# Tuning a Nanobody Against an Archaeal NrdH-Redoxin

The target was an NrdH-redoxin from Euryarchaeota, a member of a family of small redox proteins that supply electrons to ribonucleotide reductase. The binder was a nanobody. Every structure and every effect on binding described here came out of a computer model; nothing was measured at the bench.

Target sequence: MVIKIFTLPNCPHCKILKDKIRSVGIPFKELDMEDPDCMTDLIMDGVYVKEGPVLFIDGRYYTHDQIFDKQNNLSQEISRIFDSWTKNL

Starting nanobody: EVQLVESGGGLVQPGGSLRLSCAASGYTGSPDYVGWYRQAPGKGREFVAAIYDHDRTYYADSVKGRFTISRDNSKNTVYLQMNSLRAEDTAVYYCAAIPDWDELQMYWGQGTQVTVSS

The predicted pose of the binder on its target:
């Protein structure tokens, strides 16, 4: 599993996501949402967001509200994906 | 064909040091990601350290301050310097590489045994 994380400057949830992914050892590429080429790629793939992070896992995008629950913890869906990585590592 | 070969493992006393090497072939240039993982008997494989792109490095909390990952691009080799070794560092150490983020493929070496024992 290879991950891309699209981030913005001064983004606390971006930091939380990156710290979690690093702690479990999942490799990821960080992409800057302020880079026009990165934003063009997101728009072309149907992702229209004003905030980060955006998470790309194995061909699927997840936006901020899909990544985090209302308590700012990782959503159940994202937690299951990361737990599966750990079990299959 | 992409191949990774770990070396440098062995038996060492607590407090000792070892340097592991991960030599890569079958792709051009420096890989976008190289990580070290380890697996102790009866446990799952766990993250140890990684080097991204050029010089960005990250470490598991259990090894911070004791282990250092580095790269020699002239030899297409990544090193893991392990200092102040402890019994709990005993494991098979694997290197893994992603040559190009756009290929979305992670390759694994065969592993090298590190044993820390009195």
């Amino acid at each position: 599993m290879v991950i891309k994380i699209f981030t913005l400057p001064n983004c606390p949830h971006c930091k939380i996501l990156k710290d979690k992914i690093r702690s479990v050892g999942i490799p990821f590429k960080e992409l800057d949402m302020e880079d026009p080429d990165c934003m063009t790629d997101l728009i072309m793939d149907g992702v229209y967001v004003k905030e980060g992070p955006v998470l790309f896992i194995d061909g699927r995008y997840y936006t901020h509200d899909q990544i985090f629950d209302k308590q700012n913890n990782l959503s159940q869906e994202i937690s299951r994906i990361f737990d599966s990585w750990t079990k299959n590592l | 064909e992409v191949q990774l070969v770990e070396s440098g493992g062995g038996l060492v006393q607590p407090g000792g040091s070892l340097r592991l090497s991960c030599a890569a072939s079958g792709y051009t240039g420096s890989p976008d990601y190289v990580g070290w993982y380890r697996q102790a008997p009866g446990k799952g494989r766990e993250f140890v350290a990684a080097i991204y792109d050029h010089d960005r490095t990250y470490y598991a909390d259990s090894v911070k301050g004791r282990f250092t990952i580095s790269r020699d691009n002239s030899k297409n080799t990544v090193y893991l310097q392990m200092n102040s070794l402890r019994a709990e560092d005993t494991a098979v150490y694997y290197c893994a590489a992603i040559p190009d983020w756009d290929e979305l493929q992670m390759y694994w070496g065969q592993g090298t045994q590190v044993t820390v024992s009195s």

Residues are numbered sequentially along each chain as shown. In the modelled complex, the nanobody's CDR3 lay across a largely hydrophobic patch of the target. Binder Ile98 and Trp101 both packed against target Val2 and Pro27, and Trp101 also reached Phe28 and Lys29. Binder Asp102 formed a salt bridge with target Lys4, Leu104 covered Val2, and Met106 sat against Pro27 and Trp85. From CDR1, Tyr33 packed on Pro27. From CDR2, the side chain of Tyr52 hydrogen-bonded to the backbone of Phe28, Tyr58 held Arg22, and Arg56 lay close to that same arginine, like charge facing like. Framework residues Tyr37, Arg45, Phe47 and Trp108 closed the edge around target Gly25 and Leu89.

Mutations were made on the best design so far, called the template here. It began as the starting nanobody.

## The CDR3 tip: positions 98, 101 and 102

The first design carried Trp101→Leu and Asp102→Tyr. Trp101 had the broadest contact in CDR3, touching target Val2, Pro27, Phe28 and Lys29, while Asp102 paired with Lys4. With both mutations introduced, the predicted affinity of the binder for the target fell sharply, and the template was kept. The model could not place the new side chains reliably. Leucine is smaller than tryptophan and has no ring, and tyrosine cannot form a salt bridge, so either change may have contributed.

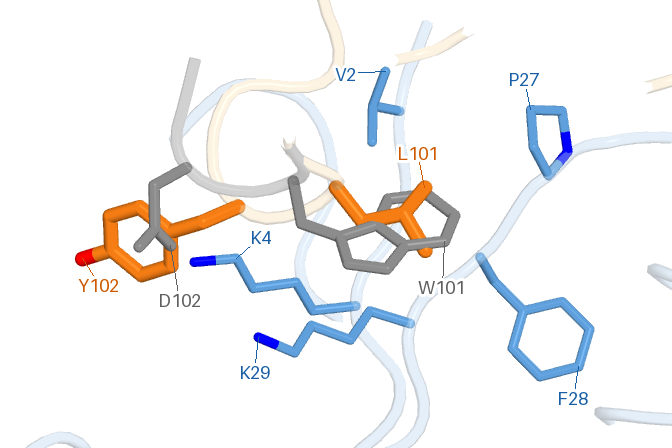
Trp101→Leu and Asp102→Tyr laid onto the earlier pose, with target Val2, Lys4, Pro27, Phe28 and Lys29; the old side chains are gray, the new ones orange and the target's residues blue. Each close-up shows one of several predicted models, with close polar atoms joined by dashes; only those that persist from model to model count as bonds in the text.

The second design paired Ile98→Leu with Trp101→Glu. Ile98 packed on target Val2 and Pro27, beside the broad footprint of Trp101. It seems that this pair, when placed in the template, was strongly unfavorable to predicted binding, so neither mutation was kept. Again no trustworthy placement emerged. A likely contributor was the exchange of a large aromatic surface for a smaller, charged side chain, though the pair was not separated.

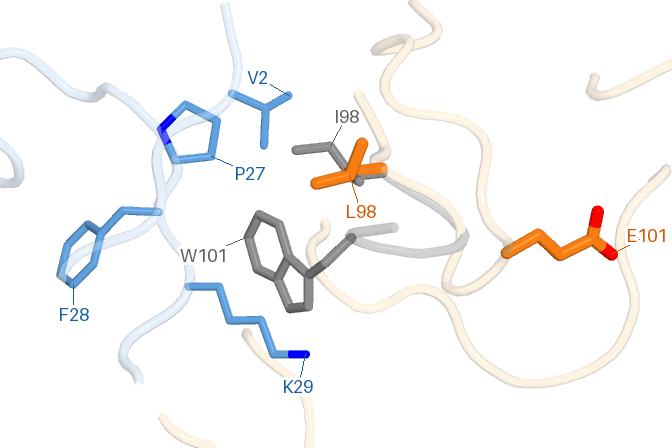
Ile98→Leu and Trp101→Glu laid onto the earlier pose, with target Val2, Pro27, Phe28 and Lys29.

## Where CDR2 and CDR3 meet the target: positions 52 and 98

The next design combined Tyr52→Lys with Ile98→Tyr. Tyr52 hydrogen-bonded to the backbone of target Phe28, and Ile98 packed on Val2 and Pro27. The predicted binding outcome for the pair, with the template as the point of comparison, was a large loss, and the template stood. The interface could not be modelled with confidence. Tyrosine is much bulkier than isoleucine, which may have been hard to fit at position 98, but lysine at 52 could equally have been to blame.

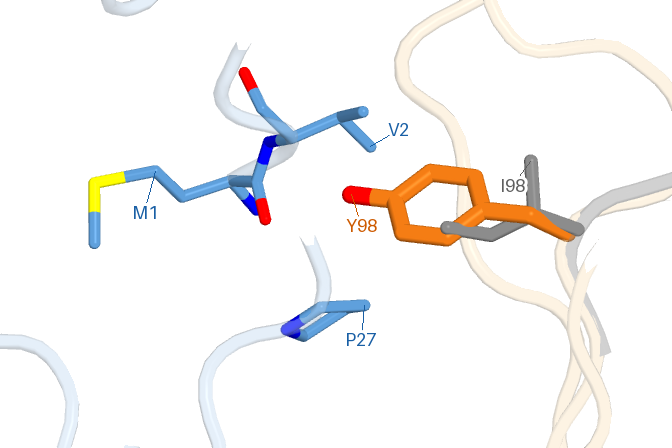
Ile98→Tyr laid onto the earlier pose, with target Met1, Val2 and Pro27.

Ile98→Phe was then tested alone, at the same contact with target Val2 and Pro27. Computed for Ile98→Phe: much weaker binding to the target. Isoleucine stayed in the template. The model gave no dependable arrangement for phenylalanine. With no second mutation to share the blame, the result suggested that a large ring was poorly tolerated here.

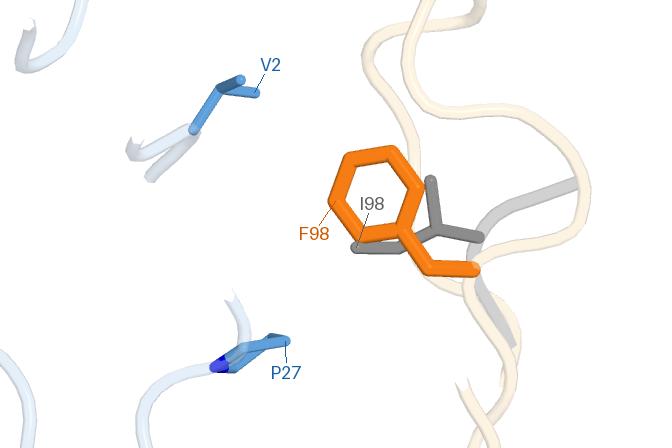
Ile98→Phe, with target Val2 and Pro27.

Another design joined Tyr52→Ile to Ile98→Tyr, altering the Phe28 contact and the Val2 and Pro27 contact together. With the two in place, the predicted affinity for the target fell far below the template's, which was left unchanged. No reliable pose was found. The bulk of tyrosine at 98 was again a plausible cause, but the loss of the Tyr52 side chain could not be excluded.

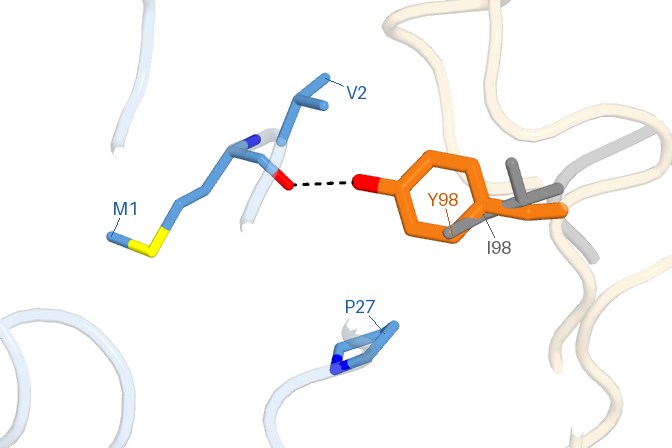
Ile98→Tyr, with target Met1, Val2 and Pro27.

Ile98→Val, a single mutation, trimmed the side chain that packed on target Val2 and Pro27. It seems that this change, when placed in the template, was favorable to predicted binding, and Val98 became part of the template. Valine packed on the same two target residues. The contacts therefore did not explain the gain, though a slightly smaller side chain may simply have fitted better.

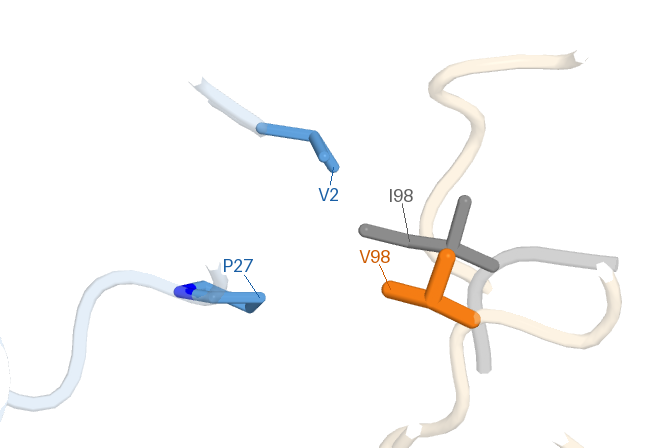
Ile98→Val, with target Val2 and Pro27.

## The far side of CDR3 and its neighbors: position 104 with 52, 58, 98, 101 and 105

In the new template, Leu104 packed on target Val2 and Lys4. One design combined Leu104→Glu with Val98→Leu. The predicted outcome, measured against the template, was a loss, and both mutations were dropped. Leu98 kept Pro27 but lost Val2, while position 104 was left with only a backbone-to-backbone hydrogen bond to Met1. Packing by Tyr52 on Phe28, Trp101 on Val2 and Met106 on Trp85 also disappeared. A charged glutamate was probably a poor substitute for leucine beside Val2, but Leu98 may have added to the damage.

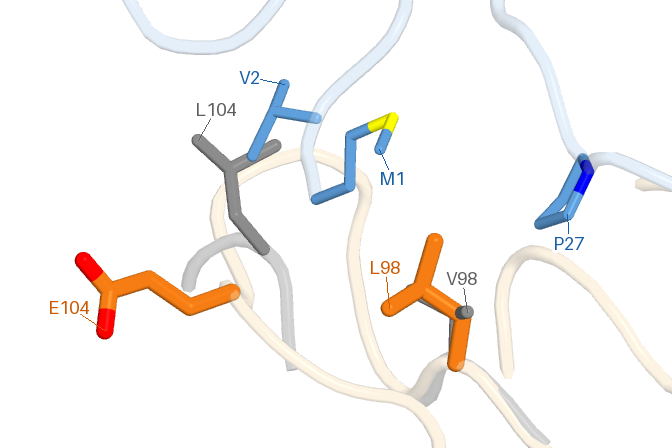
Val98→Leu and Leu104→Glu, with the old binder laid onto the new pose, and target Met1, Val2 and Pro27.

Tyr58→Phe and Leu104→Val came next as a pair. Tyr58 packed on target Arg22, and Leu104 on Val2 and Lys4. Computed for the two together: essentially unaltered binding to the target. The template was not changed. Phe58 still packed on Arg22, but Val104 made only slight contact with Val2, and Tyr52 lost its packing on Phe28. Arg56 also moved out of its close approach to Arg22, a relief of like charges that may have offset the lost packing.

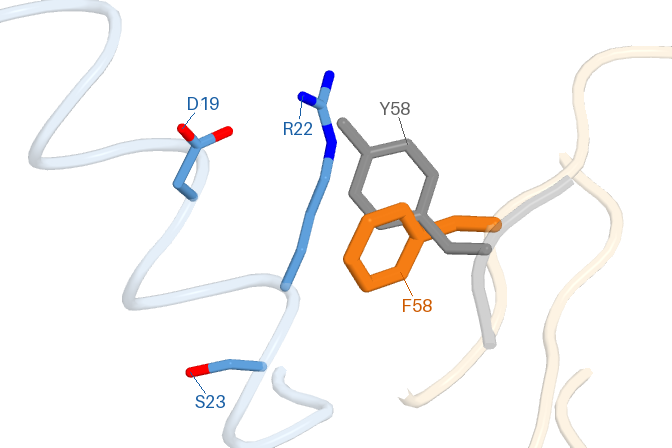
Tyr58→Phe, with target Asp19, Arg22 and Ser23.

In the next design, Tyr52→Ile replaced the ring packed on target Phe28, and Gln105→His changed a residue that only grazed Val2. With both introduced, the predicted affinity fell, and the template was retained. Ile52 still packed on Phe28, His105 still grazed Val2, and Arg56 even gained a salt bridge with target Glu30. The listed contacts did not account for the loss.

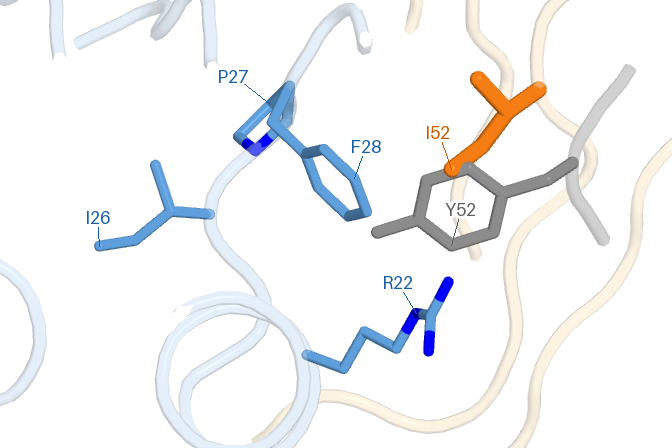
Tyr52→Ile, with target Arg22, Ile26, Pro27 and Phe28.

Tyr52→Phe was then paired with Leu104→Ser, at the contacts with target Phe28 and with Val2 and Lys4. It seems that this pair was strongly unfavorable to predicted binding in the template, which remained as before. The model could not settle on a pose. Serine is small and polar, so it probably could not replace leucine's hydrophobic surface, but the part played by Phe52 was not isolated.

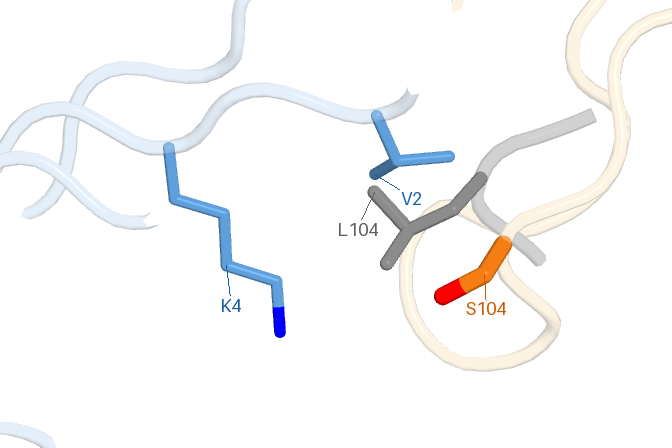
Leu104→Ser, with target Val2 and Lys4.

Trp101→Arg and Leu104→Val were tried together. Trp101 still spanned target Val2, Pro27, Phe28 and Lys29, and Leu104 covered Val2 and Lys4. The predicted outcome, with the template as reference, was a large loss, and neither mutation was adopted. No dependable placement was obtained. Arginine lacks tryptophan's aromatic surface and would bring positive charge near Lys4 and Lys29, a plausible source of trouble.

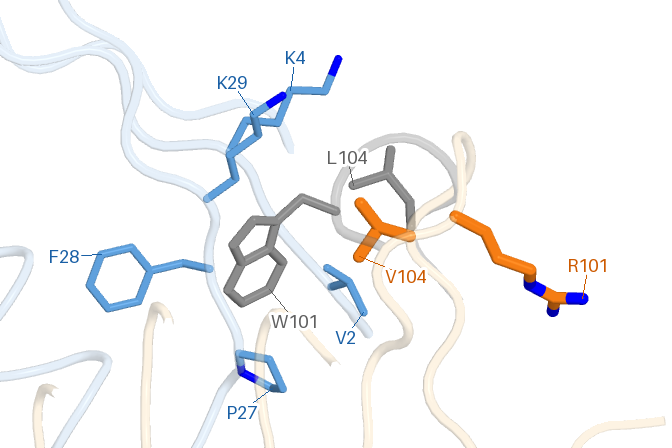
Trp101→Arg and Leu104→Val laid onto the earlier pose, with target Val2, Lys4, Pro27, Phe28 and Lys29.

## CDR1: position 33

Tyr33→Leu was made alone. Tyr33 packed on target Pro27, the residue also shared by much of CDR3. Computed for Tyr33→Leu: much weaker binding to the target. Tyr33 was kept. The model lost confidence in the interface as a whole. Since aromatic rings pack well against proline, the missing ring was a reasonable suspect.

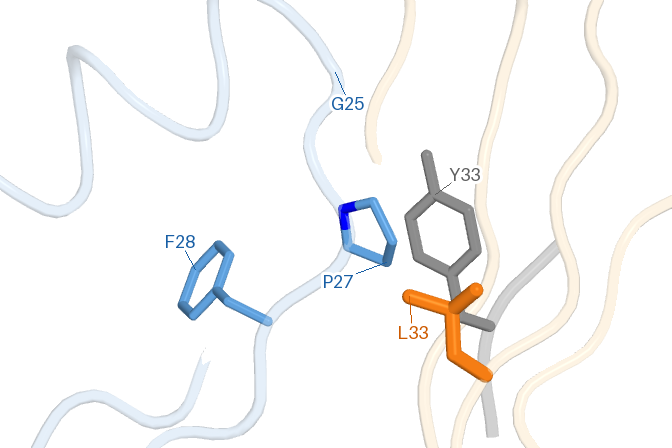
Tyr33→Leu, with target Gly25, Pro27 and Phe28.

## The end of CDR3: positions 104, 105 and 106

Gln105→Ser and Met106→Leu were introduced together. Gln105 only brushed target Val2, while Met106 packed on Pro27 and Trp85. With the pair in place, the predicted affinity of the binder for the target rose, and both mutations entered the template. Ser105 still brushed Val2, and Leu106 still packed on Pro27 and Trp85. The contacts neither explained the gain nor showed which mutation mattered more.

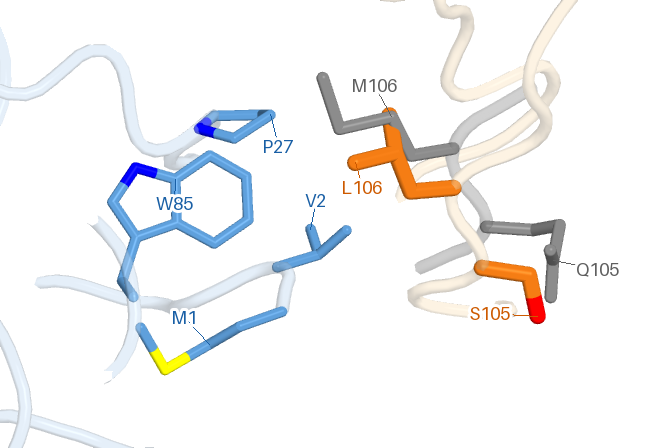
Gln105→Ser and Met106→Leu, with target Met1, Val2, Pro27 and Trp85.

In this template, Leu104 reached target Phe56 as well as Val2 and Lys4. The following design combined Leu104→Val with Ser105→Pro. It seems that the pair was unfavorable to predicted binding, and the template was left alone. Val104 kept only Val2, Pro105 made no lasting contact, and Val98 lost its packing on Val2. Valine's shorter side chain fits the reduced reach at 104, though rigid proline may also have disturbed the loop.

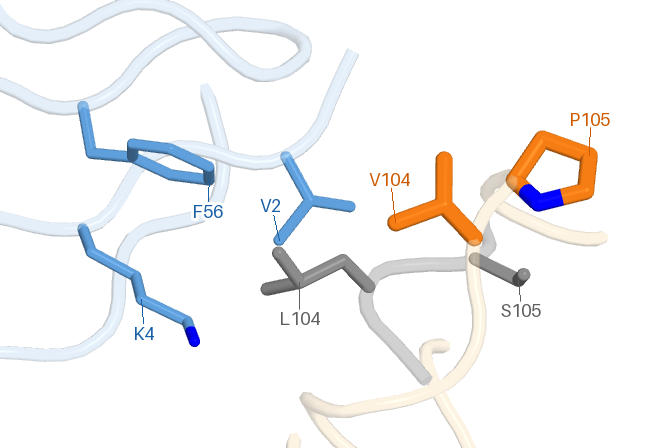
Leu104→Val and Ser105→Pro, with target Val2, Lys4 and Phe56.

## CDR2 and CDR3 together: positions 52, 58, 98 and 104

Tyr52→Ile was next combined with Leu104→Thr, affecting the packing on target Phe28 and on Val2, Lys4 and Phe56. The predicted outcome against the template was a large loss, so both were discarded. Ile52 still packed on Phe28, as Tyr58 now did, and Arg56 gained a salt bridge with Glu30. Position 104, however, kept only a backbone-to-backbone hydrogen bond with Met1. Threonine is smaller and more polar than leucine, which probably cost hydrophobic contact.

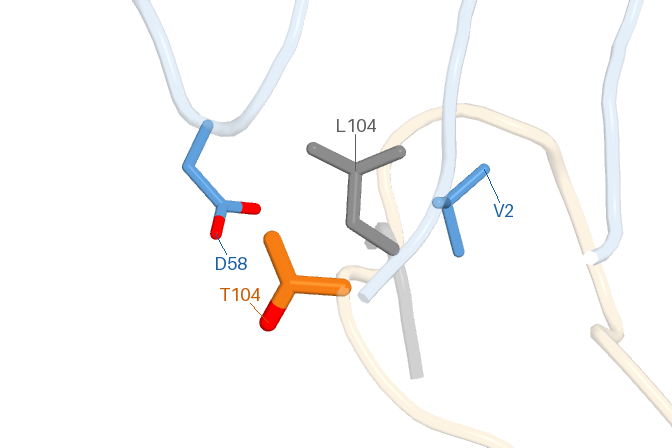
Leu104→Thr, with the old binder laid onto the new pose, and target Val2 and Asp58.

Tyr52→Met was tested by itself, at the packing contact with target Phe28. Computed for Tyr52→Met: much weaker binding to the target. Tyrosine remained in the template. Methionine still packed on Phe28, but nearby Tyr58 lost its hydrogen bond to Arg22. The loss of an aromatic ring next to Phe28 may have mattered as well.

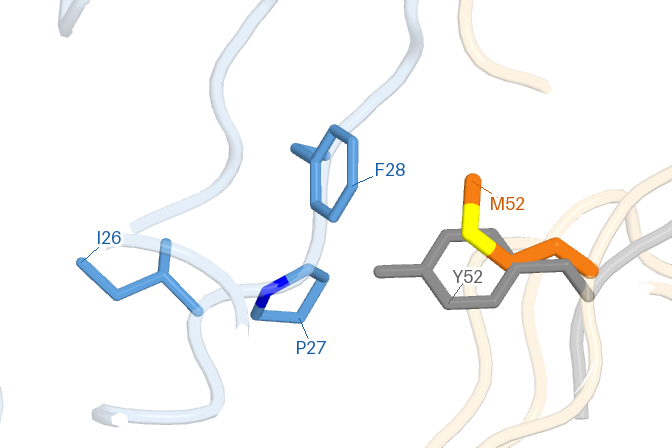
Tyr52→Met, with target Ile26, Pro27 and Phe28.

Tyr58→Phe was then joined to Val98→Leu. Tyr58 hydrogen-bonded to and packed on target Arg22, and Val98 packed on Val2 and Pro27. With both introduced, the predicted affinity fell steeply, and the template was unchanged. Phe58, lacking a hydroxyl, kept the packing but not the hydrogen bond. Leu98 held both of its contacts, yet Tyr52 lost Phe28, and Trp101 and Leu104 each lost Val2. Leucine's different shape may have disturbed its neighbors, although the pair left this unresolved.

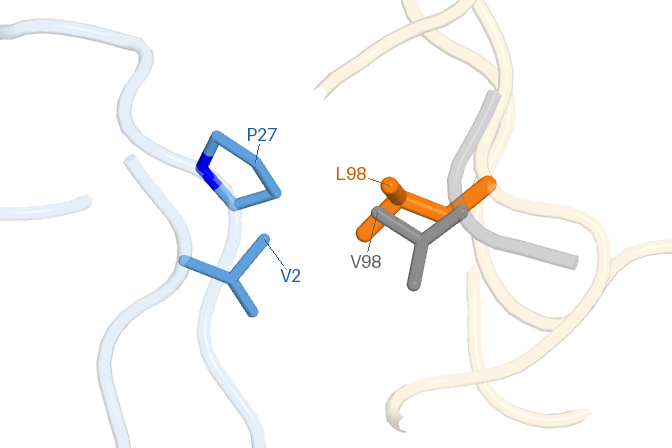
Val98→Leu, with target Val2 and Pro27.

Tyr52→Leu and Val98→Phe altered the contact with target Phe28 and the one with Val2 and Pro27. It seems that the pair was strongly unfavorable to predicted binding, and neither was carried forward. No trustworthy pose resulted. The bulk of phenylalanine at 98 was a likely contributor, in line with the earlier single mutation there, but Leu52 may have contributed too.

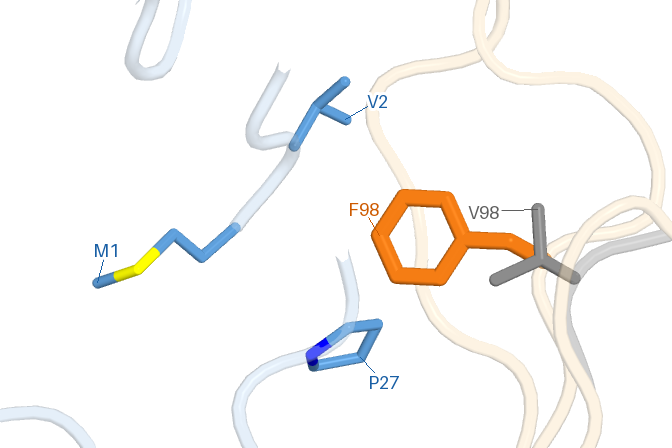
Val98→Phe, with target Met1, Val2 and Pro27.

## The Arg22 corner: positions 56 and 58

Arg56→Ser and Tyr58→Asn were made together. Arg56 sat near target Arg22 with like charge, while Tyr58 hydrogen-bonded to and packed on that residue. The predicted outcome, with the template as the point of comparison, was a gain, and both mutations were accepted. Ser56 made no lasting contact. Asn58 still packed on Arg22 and hydrogen-bonded to both its side chain and its backbone. Removing the like charge and adding polar contact both suited an arginine, but their shares could not be separated.

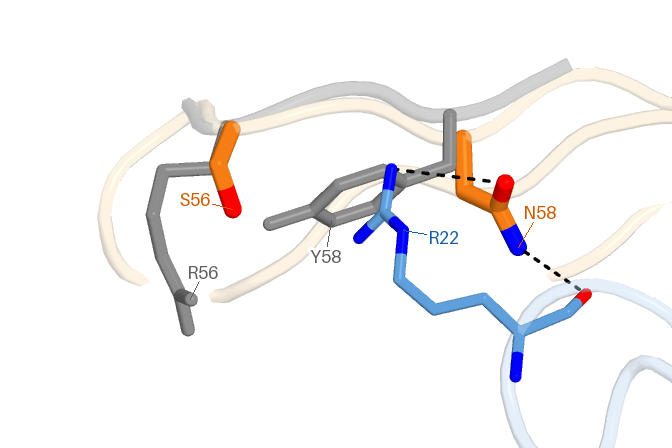
Arg56→Ser and Tyr58→Asn, with target Arg22.

## The assembled design

The overall best design was this last template, carrying Arg56→Ser, Tyr58→Asn, Ile98→Val, Gln105→Ser and Met106→Leu. Its predicted binding was far better than the starting nanobody's, and its interface was modelled with confidence.

Final nanobody: EVQLVESGGGLVQPGGSLRLSCAASGYTGSPDYVGWYRQAPGKGREFVAAIYDHDSTNYADSVKGRFTISRDNSKNTVYLQMNSLRAEDTAVYYCAAVPDWDELSLYWGQGTQVTVSS

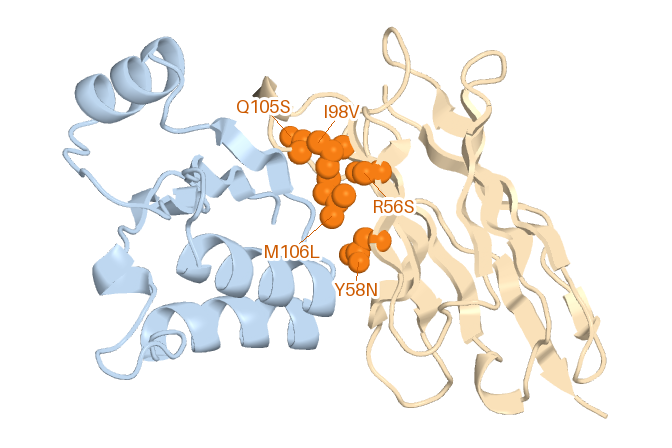
The whole final complex, with the target in pale blue, the binder in pale orange and the side chains that differ from the start as orange spheres.

## What this target wants from a binder

The predictions favored a hydrophobic CDR3 laid over target Val2 and Pro27. At binder position 98 they favored a compact, branched side chain: valine improved on isoleucine, and phenylalanine failed alone. Tyrosine and leucine there appeared only in losing pairs, so the case against them was weaker. Trp101 was best kept, since leucine, glutamate and arginine all came with large predicted losses, though always beside another mutation.

At position 104, leucine offered the widest reach, to Val2, Lys4 and Phe56. Glutamate, serine and threonine accompanied losses, whereas valine was neutral in one pair and part of losing designs in two others. Leucine at 106, against Pro27 and Trp85, and serine at 105 were favored only as a pair.

Aromatic residues suited two further places. Tyr33, against Pro27, could not be exchanged for leucine, and Tyr52, against Phe28, could not be exchanged for methionine, without a large predicted loss. Other replacements at 52 also fared poorly, but never alone.

Around Arg22, the predictions favored a polar side chain able to hydrogen-bond, such as Asn58, with no positive charge at position 56, though those two changes were tested only together. The things to avoid were large rings at 98, the loss of the rings at 33 and 52, and, more tentatively, charged or small polar side chains where Trp101 and Leu104 cover the hydrophobic patch.